# Side-chain swaps in a minibinder for arylamine N-acetyltransferase

The target was arylamine N-acetyltransferase from the OSLEUM clade.

Target sequence: MSAKSARPTYDADQISKYLKHISLPEDSKDLFHAPGKLHHCNNALKFLTQLQRHQIATVPFENLSLHYSRDHTISLDPGYLFNKVVDRGHGGYCMENNCFFGTVLRSLGFNVFSAGARVNTGANGTGEDRWEGWSHMVNIVTLSSGQKYMLDVGFGGNGPIQPLLLNPSAAPTQHIAPAEARLVHENIPHNTDPNQKLWQYQHRIDPQSEWQTMYCFTELEFLPKDYEVMNFWTSQSRKSWFTYSVVAVKMILEGEDVVGTLVLSGGDVKRRVQGKTEHLRTCKTEEERVQALRDVFGLRLTDEERRGIGGMVTELKE

Starting binder: SLAEFLKSRGFSPEAVKLIQDAYKRYGYHGDITPEIREDYKRRYKKMSKKEKDYFDRLFYILL

This is the structural model for those sequences.
Amino acid sequence: MSAKSARPTYDADQISKYLKHISLPEDSKDLFHAPGKLHHCNNALKFLTQLQRHQIATVPFENLSLHYSRDHTISLDPGYLFNKVVDRGHGGYCMENNCFFGTVLRSLGFNVFSAGARVNTGANGTGEDRWEGWSHMVNIVTLSSGQKYMLDVGFGGNGPIQPLLLNPSAAPTQHIAPAEARLVHENIPHNTDPNQKLWQYQHRIDPQSEWQTMYCFTELEFLPKDYEVMNFWTSQSRKSWFTYSVVAVKMILEGEDVVGTLVLSGGDVKRRVQGKTEHLRTCKTEEERVQALRDVFGLRLTDEERRGIGGMVTELKE
Amino acid sequence: SLAEFLKSRGFSPEAVKLIQDAYKRYGYHGDITPEIREDYKRRYKKMSKKEKDYFDRLFYILL
């Protein structure tokens, strides 16, 4: 196997199982199977949009392995991720979901590479951006027209809900109404070289609100070893927020539109639809939280996993 | 500024203060101890439904 073709792929049976798992519409599957149809920009973008939306509505953003597994670790191995996402119906955090999705995109024949991203942890609107190390990733697809799109299925609730064109003149796109999203291509103030523009994913919760920069990313391809290093810190450092909170986020899809989110944070479960929040449950015990993970998110833990949270700082004790 | 925007939308001073405090700690949850999280939950409970909905959209995994 040559080095250029060494990147892992899923076979046709695996892709078929995945597309069924995310409930991709049959007419979208017809676009995948029709001769030459995926090479048309309109058809390719339509397919990618539906693929992304069905992915984020089916595959939760979640960090359960850090709290419930025996060894509290996260693997980025593509075979492991396929079993986790498709066979078990789980999800993962940013690098799990985007590595998995990148493998799907490559398996479907798209011209794709993944690139590193820095999360902005700053307090937008009160002063200062605070940029993380390389702590996130995106996939960049180049269509037959030559146009490039950023796809990100791993950021969670305010993350993109469709492919975003890498064009600094592109108009904002609708997010979950009334929110909006856009890309800008500007230097970040923390870089000392003013000539190094980065793509910045920005989100605002309505048109009257200020834009918030969620992360920046590059067009430099990162290699599997880069993600191994990034995954180690993000999943294992005691300074990483993933080690102090149990979270699960899943988009709500109505027809082909993303209209809201389901969120579990610690013990609280909330449903947000178009800016309106409904509180669904407050879990006081692990049994209640495990039940909510199953009922609301389809996340089924084994008995061993249920015991794995014992003694963790995130364990609900009542 | 965010504070001026929120005040123009009728947010109470207490809600504005909580949003500002949450921004200081949001992107890196490791800065939020159990004691701080409980303080934020108490203050959040006192907010109006409109204020809670806005907070939850900004900080959807914080509380």
């Amino acid at each position: 196997m040559s080095a250029k073709s060494a990147r892992p792929t899923y076979d046709a049976d695996q892709i078929s199982k995945y597309l069924k798992h995310i409930s991709l519409p049959e007419d979208s599957k017809d676009l995948f199977h029709a001769p030459g149809k995926l090479h048309h920009c309109n058809n390719a973008l339509k397919f990618l949009t539906q693929l992304q939306r069905h992915q984020i509505a089916t595959v939760p953003f979640e960090n359960l392995s850090l709290h419930y597994s025996r060894d509290h670790t996260i693997s980025l191995d593509p075979g492991y991720l396929f079993n986790k996402v498709v066979d078990r119906g789980h999800g993962g955090y940013c690098m799990e979901n985007n590595c998995f999705f990148g493998t799907v995109l490559r398996s479907l024949g798209f011209n794709v590479f993944s690139a590193g991203a820095r999360v902005n942890t700053g307090a937008n609107g009160t002063g200062e951006d605070r940029w993380e190390g390389w702590s996130h990733m995106v996939n960049i697809v180049t269509l037959s027209s030559g146009q490039k799109y950023m796809l990100d299925v791993g950021f969670g609730g305010n993350g993109p809900i469709q492919p975003l064109l890498l064009n600094p003149s592109a108009a904002p796109t609708q997010h979950i109404a009334p929110a909006e999203a856009r890309l800008v291509h500007e230097n970040i103030p923390h870089n000392t070289d003013p000539n190094q523009k980065l793509w910045q994913y920005q989100h605002r919760i309505d048109p009257q609100s200020e834009w918030q920069t969620m992360y920046c990313f590059t067009e430099l391809e990162f290699l599997p070893k880069d993600y191994e290093v990034m995954n180690f810190w993000t999943s294992q450092s005691r300074k990483s927020w993933f080690t102090y909170s149990v979270v699960a986020v899943k988009m709500i899809l109505e027809g082909e539109d993303v209209v809201g989110t389901l969120v579990l944070s610690g013990g609280d479960v909330k449903r947000r639809v178009q800016g309106k929040t409904e509180h669904l449950r407050t879990c006081k015990t692990e049994e209640e939280r495990v039940q909510a993970l199953r009922d609301v998110f389809g996340l089924r833990l084994t008995d061993e996993e249920r015991r794995g949270i014992g003694g963790m700082v995130t364990e609900l004790k009542e | 500024s965010l504070a001026e925007f929120l005040k123009s939308r009728g947010f109470s001073p207490e809600a504005v203060k909580l949003i500002q405090d949450a921004y200081k700690r949001y992107g890196y949850h490791g800065d939020i101890t159990p004691e701080i999280r409980e303080d934020y939950k108490r203050r959040y409970k006192k907010m109006s439904k409109k204020e809670k909905d806005y907070f939850d959209r900004l900080f959807y995994i914080l509380l």

All structures and binding outcomes here were predicted computationally, and none was measured.

## p.Phe5Glu/p.Tyr60Pro

With p.Phe5Glu/p.Tyr60Pro in place, predicted binding was far stronger than for the starting binder. In the binder's first helix, Phe5 had packed against target Gln208 and Ser209, whereas Glu5 hydrogen-bonded to Ser209, plausibly a better match for this polar loop. Pro60, in the binder's tail, still rested on target Gly157 and Asn158 but lacked the tyrosine's backbone-directed hydrogen bonds and wider packing. Elsewhere, binder Tyr28 gained packing on target Ser135 and Phe242. Proline may have stiffened the tail, but neither swap was tested alone. This mutant became the reference, the best design so far and the basis for further swaps.

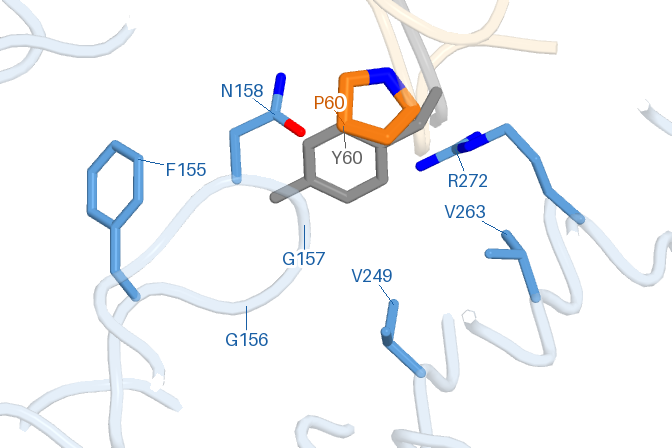
The p.Tyr60Pro swap near target Phe155, Gly157 and Asn158, with the old side chain gray, the new one orange and target residues blue. Throughout, dashed lines are the polar contacts of just the one model drawn; the text goes by what most predictions agree on, which may be fewer bonds.

## p.Gly27Gln/p.Asp56Ser

The predicted effect of p.Gly27Gln/p.Asp56Ser was a large reduction in binding, with no reliable bound structure. Binder Gly27, in a loop, had grazed target Thr121 and Trp241. Asp56, in the fourth helix, had formed a salt bridge with target Lys270 and hydrogen bonds with Arg272 and Thr277. Glutamine may have crowded the loop, and serine could not replace the charge, but both explanations remained tentative. The reference stood.

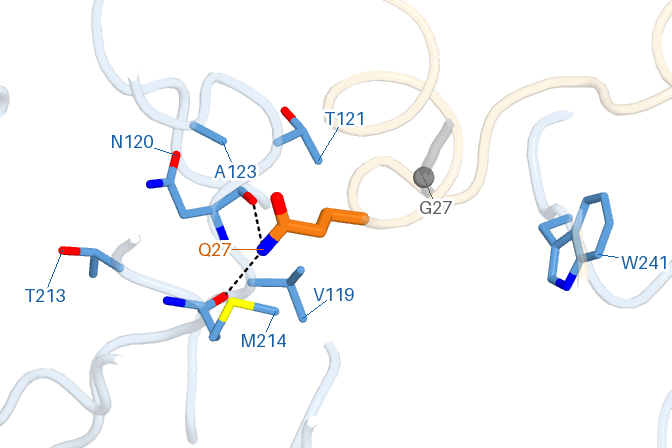
The p.Gly27Gln swap near target Thr121 and Trp241.

## p.Arg57Asn

Per the model, p.Arg57Asn probably boosted affinity. In the fourth helix, Asn57 preserved the arginine's packing on target Ile205 and Gly275 and its main-chain bond to Asn158. It traded a hydrogen bond to the Ile205 backbone for bonds to Arg272 and the Gly275 backbone. A short, neutral amide likely suited the neighborhood of Arg272 better than another positive charge. This mutant became the reference.

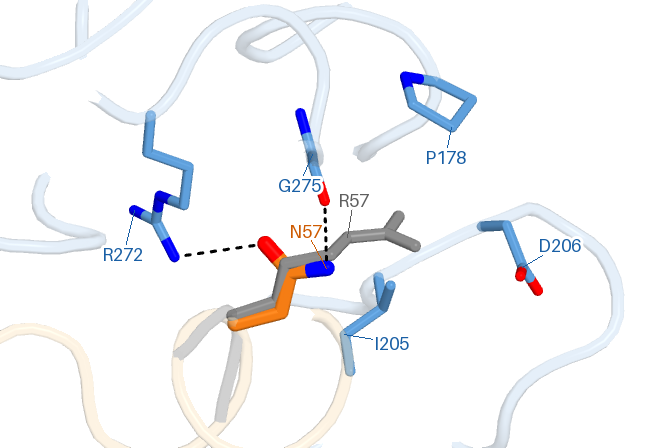
The p.Arg57Asn swap near target Ile205, Arg272 and Gly275.

## p.Ile61Leu

With p.Ile61Leu, computed binding was about the same as for the reference. Like isoleucine, the leucine in the binder's tail packed on target Trp241 and hydrogen-bonded through its backbone to Ser265. It also reached Val249, but this hydrophobic site seemed to accept either shape. Ile61 was retained.

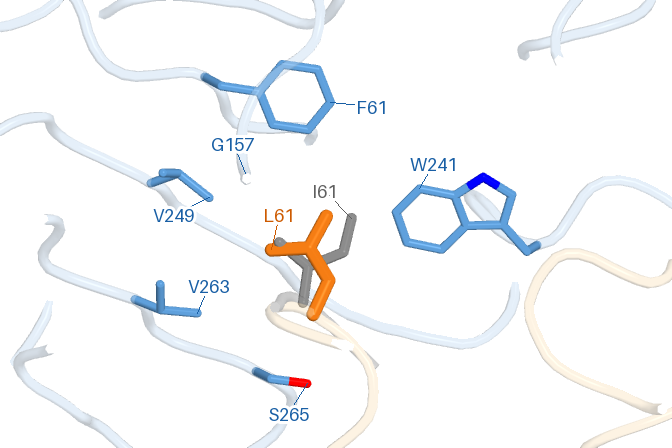
The p.Ile61Leu swap near target Trp241 and Val249.

## p.Asp31Val/p.Ile61Met

The modelled effect of p.Asp31Val/p.Ile61Met on binding was neutral. Binder Asp31, a loop residue without a stable partner, gave way to a valine that packed on target Tyr244. Binder Met61 kept the isoleucine's contacts and extended to the target's Phe61 and Val249. The added nonpolar contact brought no clear benefit, and neither swap was kept.

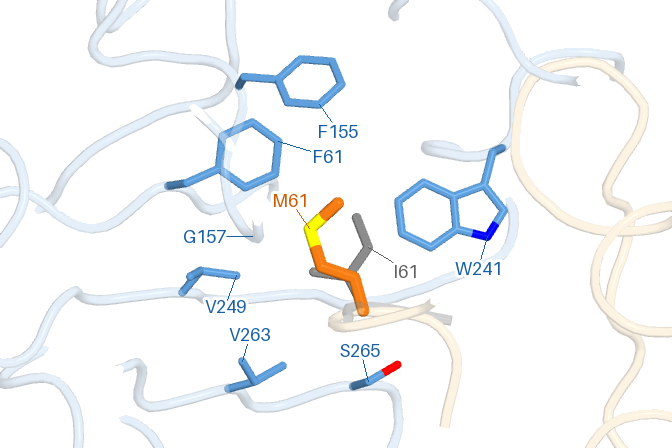
The p.Ile61Met swap near target Phe61, Trp241 and Val249.

## p.Pro34Ala/p.Arg37His

According to the model, p.Pro34Ala/p.Arg37His probably lowered affinity. Both swaps lay in the binder's third helix. Alanine lost the proline's packing on target Tyr244, while histidine only brushed Ser245 and Ser265, where arginine had hydrogen-bonded to the Ser265 side chain and backbone. Both replacements apparently lacked reach, though their effects could not be separated. The mutant was discarded.

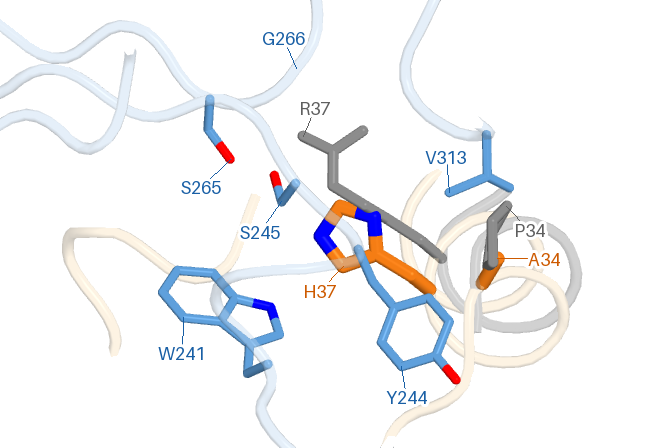
The p.Pro34Ala/p.Arg37His swaps near target Tyr244, Ser245 and Ser265.

## p.Ile61Met

With p.Ile61Met alone, expected binding roughly matched the reference. The flexible methionine again added the target's Phe61 and Val249 to the Trp241 packing and kept the backbone bond to Ser265. As with leucine, the result suggested that isoleucine already did the useful work here, and it stayed.

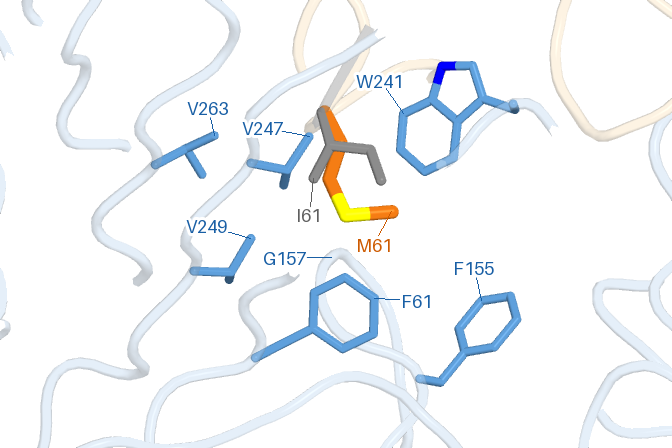
The p.Ile61Met swap near target Phe61, Trp241 and Val249.

## p.Asp31Val

The predicted effect of p.Asp31Val alone was neutral. Valine again packed on target Tyr244, where aspartate had made no lasting contact. However, nearby binder Tyr28 lost its packing on target Val119 and Phe242 and its backbone bond with Trp241. Gain and loss may have cancelled, and the reference was unchanged.

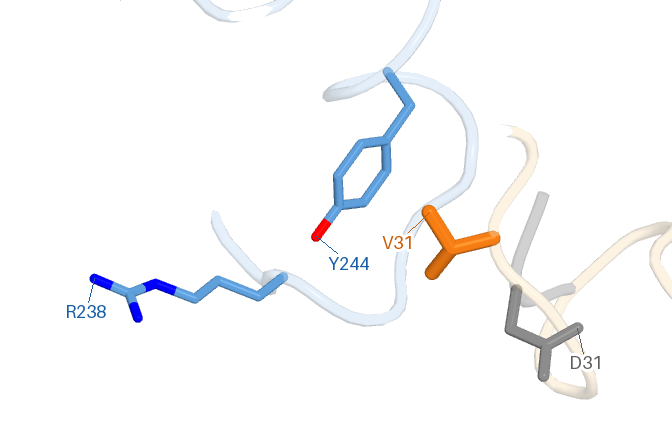
The p.Asp31Val swap near target Arg238 and Tyr244.

## p.Leu62His

Per the model, p.Leu62His probably reduced affinity. Histidine still lay against target Trp241 but lost the leucine's backbone hydrogen bond to Ser265. Binder Arg37 also released the Ser265 backbone, and Pro60 left Asn158. The polar ring may have unsettled the tail, so Leu62 was kept.

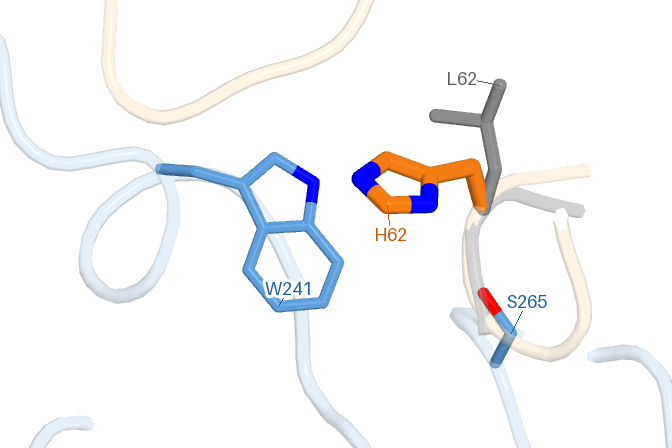
The p.Leu62His swap near target Trp241 and Ser265.

## p.Arg25Phe/p.Asp31Val

With p.Arg25Phe/p.Asp31Val in place, predicted binding was stronger than for the reference. In the second helix, Arg25 had skimmed target Arg130, whereas Phe25 had no consistent partner. Val31 packed on target Lys239 as well as Tyr244. The intervening binder loop changed its contacts: Tyr26 gained target Thr121, and Tyr28 exchanged Val119 packing and its Trp241 backbone bond for packing on Phe61 and a hydrogen bond to the Phe155 backbone.

Because p.Asp31Val alone had been neutral, the gain appeared to need p.Arg25Phe, by itself or in combination. Removing a positive charge near Arg130 or reseating the loop could have contributed. This mutant became the reference.

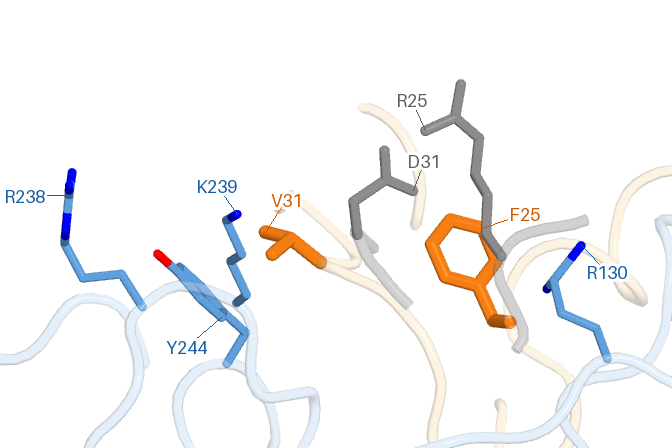
The p.Arg25Phe/p.Asp31Val swaps with target Arg130, Lys239 and Tyr244.

## p.Arg9Ala/p.Leu58Met

The computed effect of p.Arg9Ala/p.Leu58Met on binding was neutral. Alanine removed the first helix's salt bridge to target Asp206 and Arg9's hydrogen bond to Ser209. In the fourth helix, Met58 packed on target Ile205 and Gln212, which leucine had hardly reached, while binder Tyr23 lost Asn124 and Gln212. The packing may have offset the losses, or these contacts may have mattered little. Neither swap was adopted.

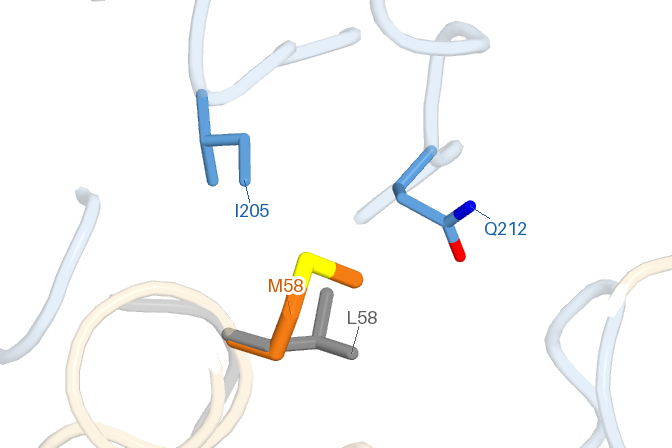
The p.Leu58Met swap near target Ile205 and Gln212.

## p.Tyr26Val

The model indicated that p.Tyr26Val probably lowered affinity. Both residues packed on target Thr121, and neighboring binder residues even gained contacts, so the contacts did not explain the decline. The aromatic ring may have covered the surface or supported its own loop better than β-branched valine. Tyr26 remained.

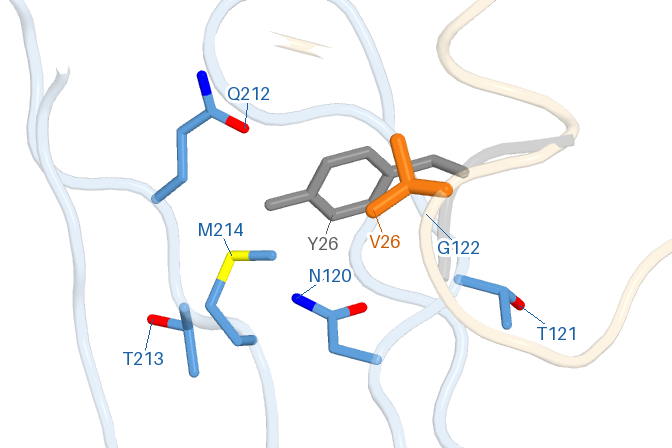
The p.Tyr26Val swap near target Thr121 and Met214.

## p.Gly30Ser

With p.Gly30Ser, modelled binding was weaker than for the reference. Glycine had lightly touched target Lys239, Ser240 and Trp241, but serine grazed only Trp241, and binder Tyr26 moved from Thr121 to Met214. The loop may have needed a backbone shape that glycine adopts more easily. Gly30 was retained.

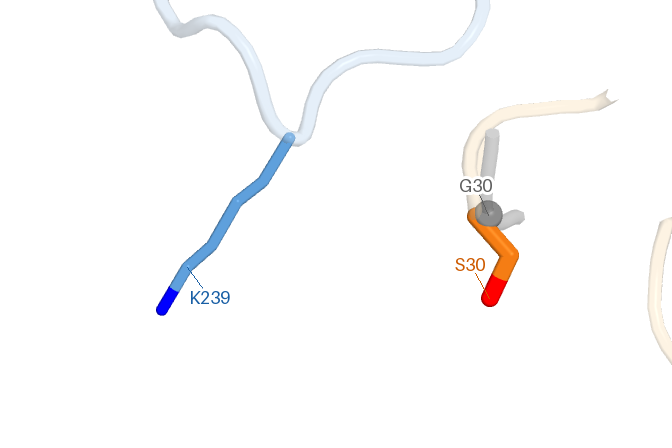
The p.Gly30Ser swap near target Lys239.

## p.Lys41Pro/p.Asp53Ser

The predicted effect of p.Lys41Pro/p.Asp53Ser was a large reduction in binding. Pro41 abolished the salt bridge to target Asp268 and put a helix-breaking residue in the third helix. In the fourth, Ser53 kept the aspartate's bond to the target's Thr277 backbone and added one to Gly275, but lost the packing on Lys276. Binder Lys49 also let go of Thr277. Lost charges and helix distortion were both plausible causes, and the mutant was discarded.

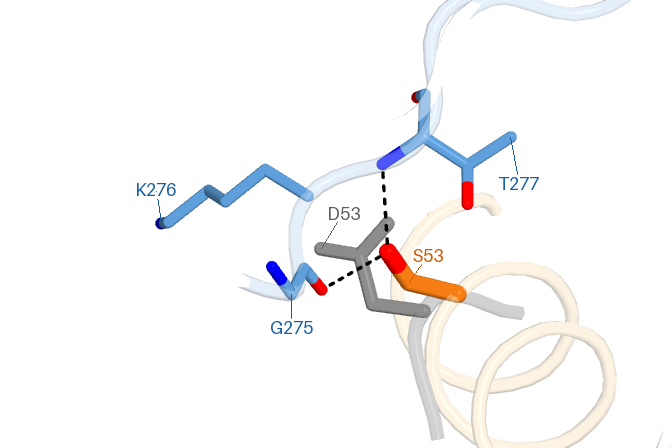
The p.Asp53Ser swap near target Gly275, Lys276 and Thr277.

## The resulting binder

The best design carried p.Phe5Glu/p.Arg25Phe/p.Asp31Val/p.Arg57Asn/p.Tyr60Pro. Its interface was modelled with confidence, and its predicted binding far exceeded that of the starting binder.

Final binder: SLAEELKSRGFSPEAVKLIQDAYKFYGYHGVITPEIREDYKRRYKKMSKKEKDYFDNLFPILL

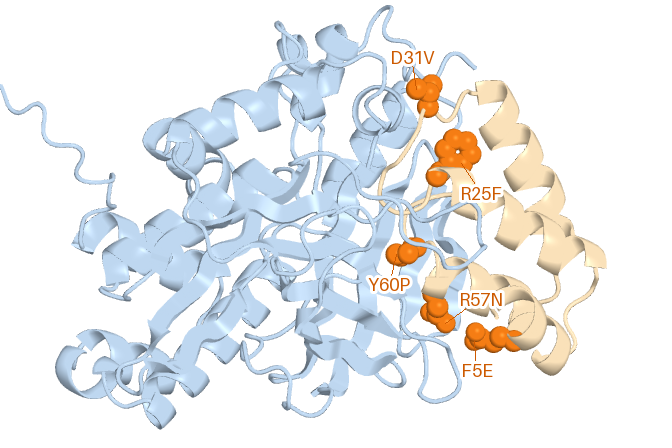
The final complex, with the target pale blue, the binder pale orange and side chains differing from the start as orange spheres.

## What the predictions favored

Around the target's Phe61, Phe155, Trp241 and Phe242, the predictions favored nonpolar contact, supplied by binder Tyr28 and the tail. Binder position 61 accepted isoleucine, leucine or methionine, while 62 preferred leucine to histidine. The central loop did best with Tyr26 against target Thr121 and glycine at 30. Val31 covered target Tyr244 but paid off only alongside Phe25. Pro60, introduced with Glu5, sat on target Gly157 and Asn158.

Along the target's stretch from Ser265 to Thr277, the favored arrangement was polar and complementary in charge: binder Lys41 facing Asp268, Asp56 facing Lys270, Asp53 beside Lys276, and neutral Asn57 bonding to Arg272. Support for Asn57 came from an isolated swap, whereas that for the charged residues, and for Gly27, Pro34 and Arg37, came only from double mutants.

The predictions argued against a positive charge at binder position 57, a smaller side chain at 26, serine at 30 and, less certainly, a proline within the third helix or removal of the aspartates facing the target's lysines. Extra hydrophobic contact alone did not reliably improve predicted binding.